A surface that mixes aromatic and aliphatic side chains with charged ones poses a double problem: a binder must cover the nonpolar patches while compensating the polar groups it deprives of water. The EthD domain-containing protein from an Acidimicrobiales bacterium presents such a site, built from helices, strands and loops. All structures and binding outcomes described here are computed predictions, not measurements.

The target sequence is: MVGPDGPAPVEGEGLGDGPVRLIAFVKRREGTTREEFLEHWRDRHGPLIRDTPGLARHIERYEQMAARPGDRSGWDGVAVQQFRSWSDFVGLLSDPAAAAMRADEEAFLDPASTKVVFTADRVVVIGDDALTSDVEMTLDEPVTPLDELSPEGGREPRERSR

The starting design, an 82-residue minibinder, is: GVEEMKKEIEEAFKELGFSPEEVKKDQKILKELLDKANSPLEIMRAMSDFLFILGREGKEEMVYDVIQIRQDNFGSPPLINV

This is the structural model for those sequences.
Amino acid sequence: MVGPDGPAPVEGEGLGDGPVRLIAFVKRREGTTREEFLEHWRDRHGPLIRDTPGLARHIERYEQMAARPGDRSGWDGVAVQQFRSWSDFVGLLSDPAAAAMRADEEAFLDPASTKVVFTADRVVVIGDDALTSDVEMTLDEPVTPLDELSPEGGREPRERSR
Amino acid sequence: GVEEMKKEIEEAFKELGFSPEEVKKDQKILKELLDKANSPLEIMRAMSDFLFILGREGKEEMVYDVIQIRQDNFGSPPLINV
Repeated sequence: MVGPDGPAPVEGEGLGDGPVRLIAFVKRREGTTREEFLEHWRDRHGPLIRDTPGLARHIERYEQMAARPGDRSGWDGVAVQQFRSWSDFVGLLSDPAAAAMRADEEAFLDPASTKVVFTADRVVVIGDDALTSDVEMTLDEPVTPLDELSPEGGREPRERSR
Repeated sequence: GVEEMKKEIEEAFKELGFSPEEVKKDQKILKELLDKANSPLEIMRAMSDFLFILGREGKEEMVYDVIQIRQDNFGSPPLINV
């Protein structure tokens, strides 16, 4: 049982070795409507992260999931960010651009109420879409990354990392 | 209150089990950041600044533990219930 009973030592237990997924439960700032929250999140915060290299370069995948209309959990949304490693997450957290991200969060979120879970492995029990994405580590076949459609026009048919 | 939260955060960091030699500077930095804070929100900002510093120092395991301190030890009324 990990909890308040004592330290949960994680050193040497794989923190920096493999993929990390940050799952954040968020509540909107008091005085904002659900619509104001969703507009800011989708139209301001998301693009801030996507369009700021110091933020985006660390993130492999970023998804925003709004609570359904009528949800009564008290949460307004869930953010999922995927990193290639713990080091990439720490790189985001310690990038000079992170101050702008945190400042923007204060404009539409209640940062004191955010809860975070870090996960590593995912087990797909039902469904195919997530399993297909997890098979990317075996991609020996050509894939057309969105970046290959860039204005540069350069074409590298393979993206292999050793 | 605010001062009690600061003391609990400092104690939790001290109790993480890192060697005193490794964390002596960081304990001082944490205290200096917290001394400037006068509200739960300002304490949260201080913790974010501390995490930034730890990340720049390459102390990645400490970053994980400090994030847990933020979630566990800030379980004050602002972090409970909607």

Its third and fourth helices form the main contacts, and a C-terminal loop follows them. Each mutant is made from, and compared with, the working design, the best obtained so far.

The binder bearing E60L is predicted to hold the target far less well than the working design. Glu60, in helix 4, lies against target Trp86, Ser87 and Val90, hydrogen bonding to Ser87 and, through its backbone, to Trp86. With leucine, no reliable complex emerges. Losing the carboxylate probably removes a polar anchor that nonpolar contact cannot replace.

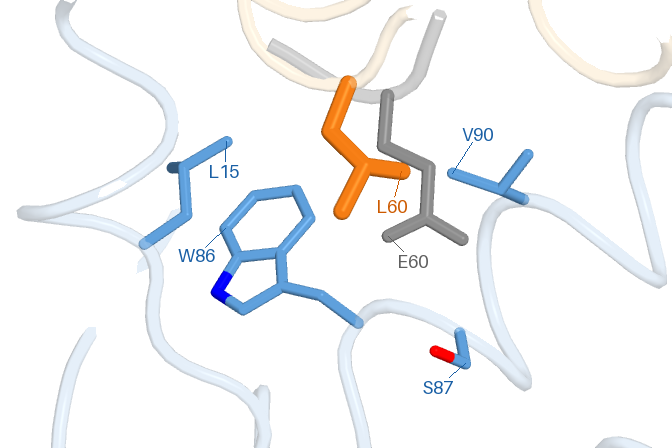
E60L near target Trp86, Ser87 and Val90, with the old side chain gray, the new one orange and target residues blue. The close-ups each come from a single predicted structure, whose polar contacts are dashed; the text follows the consensus of the predictions, so the two can differ.

In the G55I mutant, the modelled interaction is greatly weakened. Gly55, in helix 3, only grazes target Val90 and Ser94, and isoleucine leaves the binder without a dependable placement. The surfaces may approach too closely here to admit a side chain.

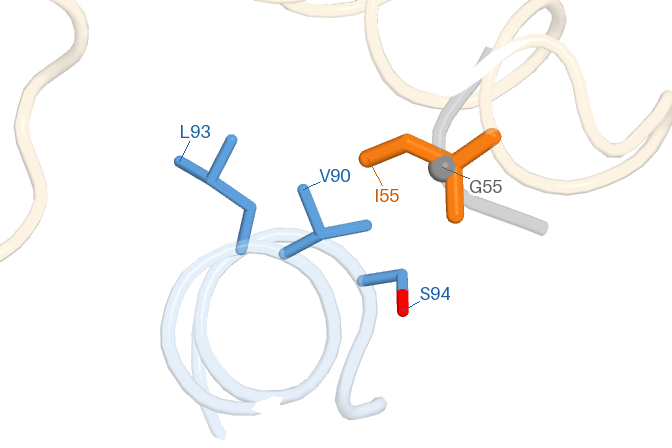
G55I with target Val90, Leu93 and Ser94.

With V63I, predicted binding deteriorates sharply. Val63, in helix 4, rests on target Trp86 and Val90, whereas isoleucine keeps only Val90. The binder shifts, and its Phe52 loses target Asp95. One extra methylene group appears sufficient to disturb a close fit.

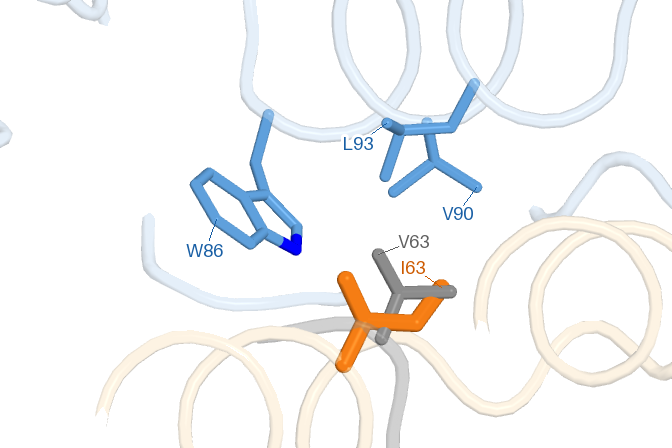
V63I with target Trp86, Val90 and Leu93.

Under Y64V, computed binding is much worse. Tyr64, in helix 4, spans target Val10, Leu15, Trp86 and Phe118, while the valine mutant has no well-defined bound position. A short side chain presumably cannot cover the broad nonpolar patch that the ring occupies.

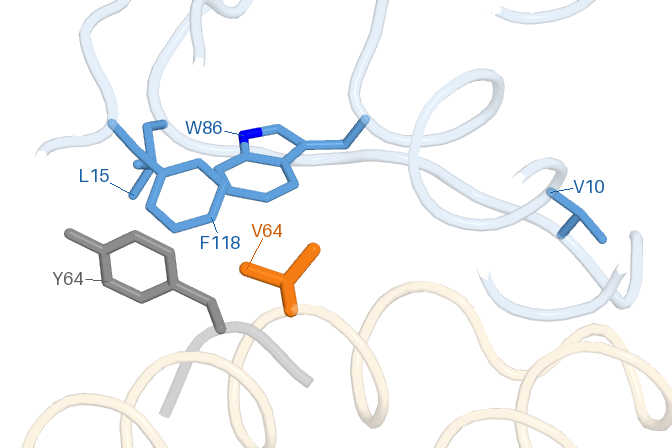
Y64V with target Val10, Leu15, Trp86 and Phe118.

For R56F, the predicted affinity declines steeply. Arg56, in helix 3, lies along target Ser94 and hydrogen bonds to its backbone. Phenylalanine has no side-chain donor, which may be why no convincing complex forms.

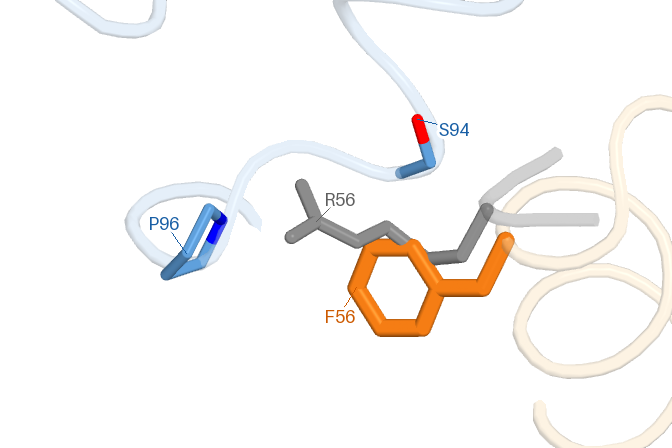
R56F with target Ser94 and Pro96.

Between P78H and the working design, the predicted advantage goes to the working design. Pro78, in the C-terminal loop, merely brushes target Ala112 and Ser113. Histidine hydrogen bonds to target Glu106 and also touches Pro111. These gains do not explain the decline, although proline's rigidity may help to shape the loop.

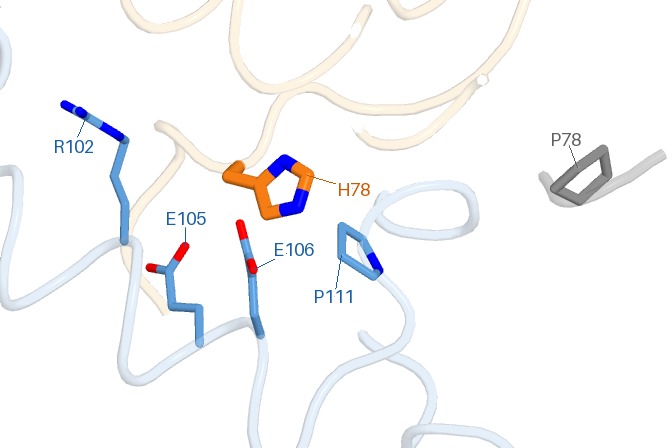
P78H with target Arg102, Glu105, Glu106 and Pro111, the old binder overlaid on the new pose.

The binder bearing V82L is expected to bind less well than the working design. The terminal Val82 has no persistent contact at this stage. Leucine reaches target Ala24, Glu105, Leu109 and Thr114, and its backbone hydrogen bonds to Trp41, Tyr62 and Glu105. Binder Ser76 also gains target Thr114. The added contacts leave the poorer outcome unexplained.

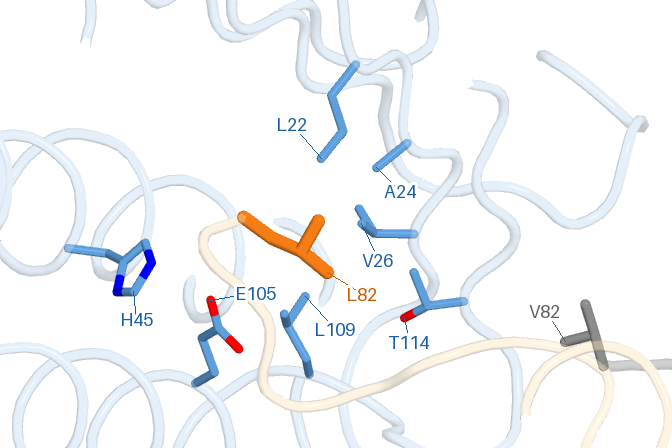
V82L with target Ala24, Glu105, Leu109 and Thr114, the old binder overlaid on the new pose.

In the R45K mutant, the predicted interaction is strengthened. Arginine and lysine at this helix 3 position both form a salt bridge with target Glu106. Lysine's smaller charged group may fit better, but the contacts do not establish a cause. R45K enters the working design.

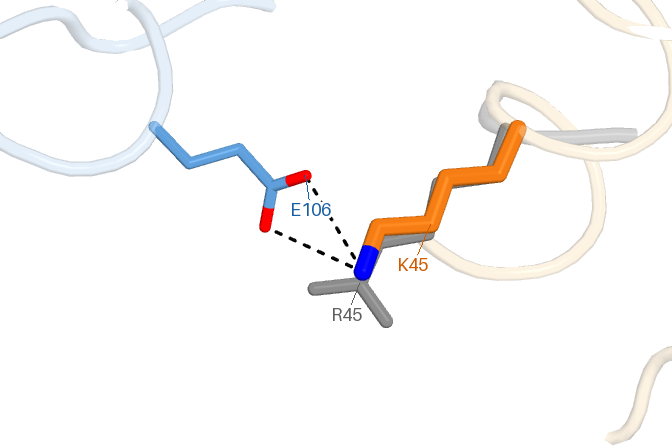
R45K with target Glu106.

With G55S, modelled binding deteriorates severely. Where glycine skims target Val90 and Ser94, serine yields no trustworthy complex. Since a small polar residue fares as poorly as isoleucine, the likely requirement is the absence of a side chain, whether for clearance or for backbone geometry.

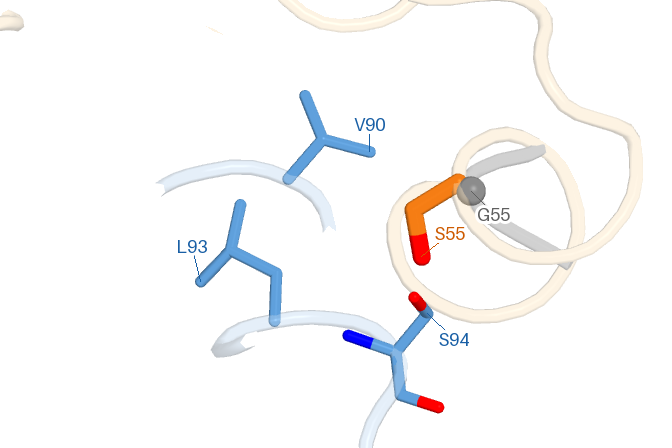
G55S with target Val90, Leu93 and Ser94, the mutant overlaid on the earlier design's pose.

Under I80Y, predicted binding is far worse. Ile80, in the C-terminal loop, sits against target Leu22 and Leu93. Tyrosine keeps Leu93 but exchanges Leu22 for Met101 and Arg102. Binder Ser48 and Leu79 both lose target Arg102, and binder Tyr64 loses target Phe118. The ring seems too large for this aliphatic niche, unsettling contacts well beyond it.

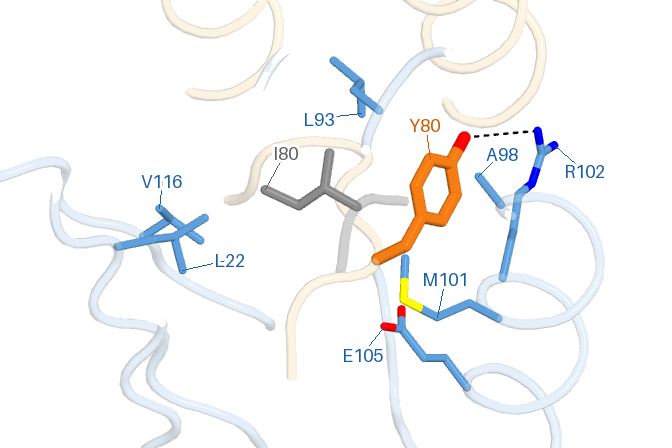
I80Y with target Leu22, Leu93, Met101 and Arg102.

For N81T, the computed affinity improves. Threonine, like the asparagine it replaces in the loop, hydrogen bonds to target Gln81 and lies against Leu92 and Met101, although binder Ile80 loses target Leu22. The contacts show no obvious gain, but a hydroxyl paired with a methyl group plausibly suits these mixed surroundings. N81T is carried forward.

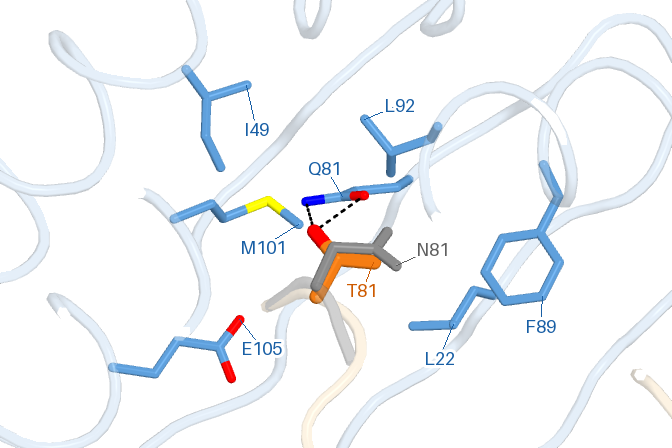
N81T with target Gln81, Leu92 and Met101.

Between K6M and the working design, the predicted advantage goes to the mutant. Neither lysine nor methionine at this helix 1 position makes lasting contact with the target. Elsewhere, binder Ile80 recovers target Leu22, and binder Val63 makes a contact with target Trp86 that it also had at the start. The effect is presumably indirect, perhaps through the binder's own fold. K6M joins R45K and N81T.

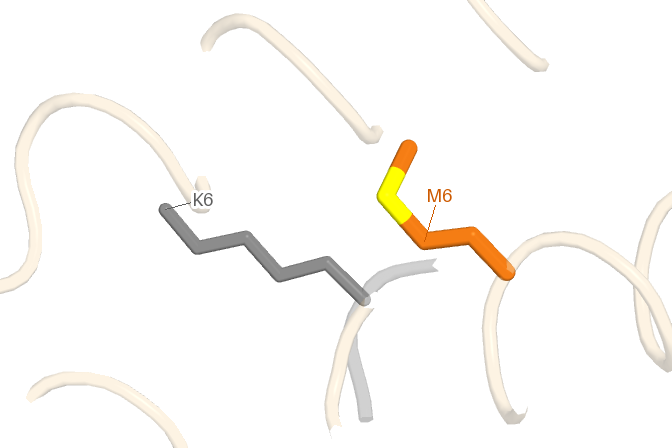
K6M, with the old binder overlaid on the new pose and no target residue near enough to draw.

The binder bearing M44W is predicted to associate far more weakly than the working design. Met44, in helix 3, rests on target Pro111, and with tryptophan no credible binding arrangement is found. A rigid indole probably cannot fit where flexible methionine does.

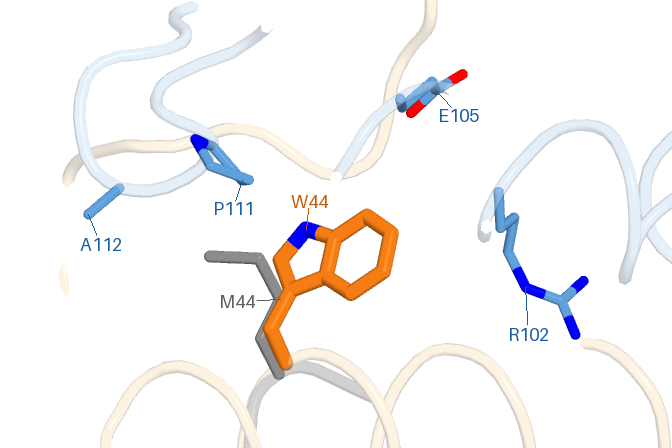
M44W with target Arg102, Glu105, Pro111 and Ala112, the mutant overlaid on the earlier design's pose.

In the Q71M mutant, the modelled interaction is essentially preserved. Gln71, in helix 4, hydrogen bonds to the backbone of target Val116, whereas methionine makes nonpolar contact with that residue. One interaction apparently offsets the other, and the working design keeps glutamine.

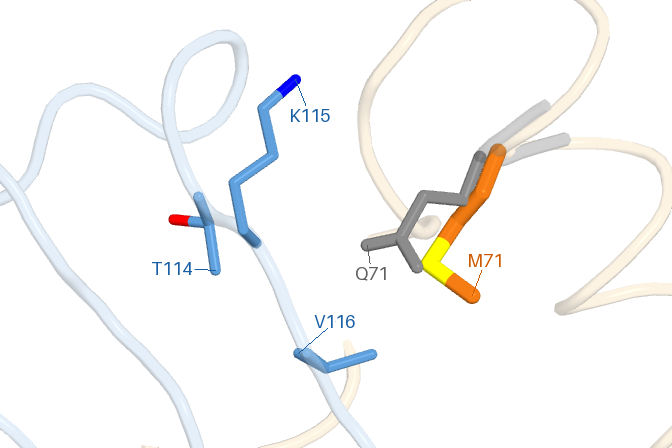
Q71M with target Thr114, Lys115 and Val116.

With L16M, predicted binding holds about steady. Leu16, in helix 1, scarcely reaches target Val10, and methionine has no consistent contact. So marginal a contact probably contributes little, and leucine stays.

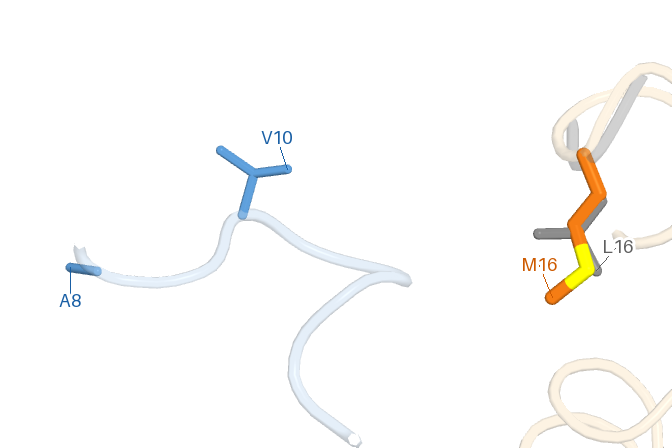
L16M with target Ala8 and Val10.

The best design overall carries K6M, R45K and N81T. It is predicted to bind far better than the starting design, with a confidently modelled interface.

Its sequence is: GVEEMMKEIEEAFKELGFSPEEVKKDQKILKELLDKANSPLEIMKAMSDFLFILGREGKEEMVYDVIQIRQDNFGSPPLITV

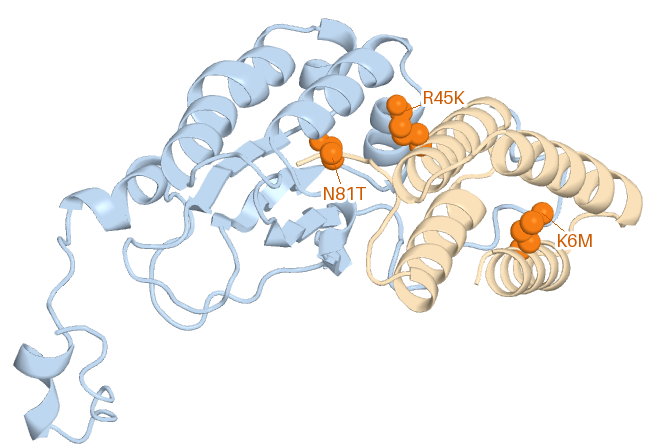
The final complex, with the target pale blue, the binder pale orange and side chains that differ from the start as orange spheres.

The predictions favor a binder that covers the target's nonpolar surface with closely matched side chains: aromatic Tyr64 over Leu15, Trp86 and Phe118, compact Val63 on Trp86 and Val90, and flexible Met44 on Pro111. They also favor polar anchors, with binder Glu60 at target Ser87, binder Arg56 at the backbone of target Ser94, and binder Lys45, in preference to arginine, at target Glu106.

In the binder's C-terminal loop, the predictions favor Pro78, aliphatic Ile80 against target Leu22 and Leu93, and small, polar Thr81 at target Gln81. Val82 is preferred to leucine, and in the final complex its backbone also hydrogen bonds to target Trp41, Tyr62 and Glu105. Binder positions 16 and 71 tolerate methionine, and position 6, outside the interface, benefits from it. The changes to avoid are a side chain at position 55, added bulk at 44, 63 or 80, a small residue at 64, and nonpolar replacements at 56 or 60.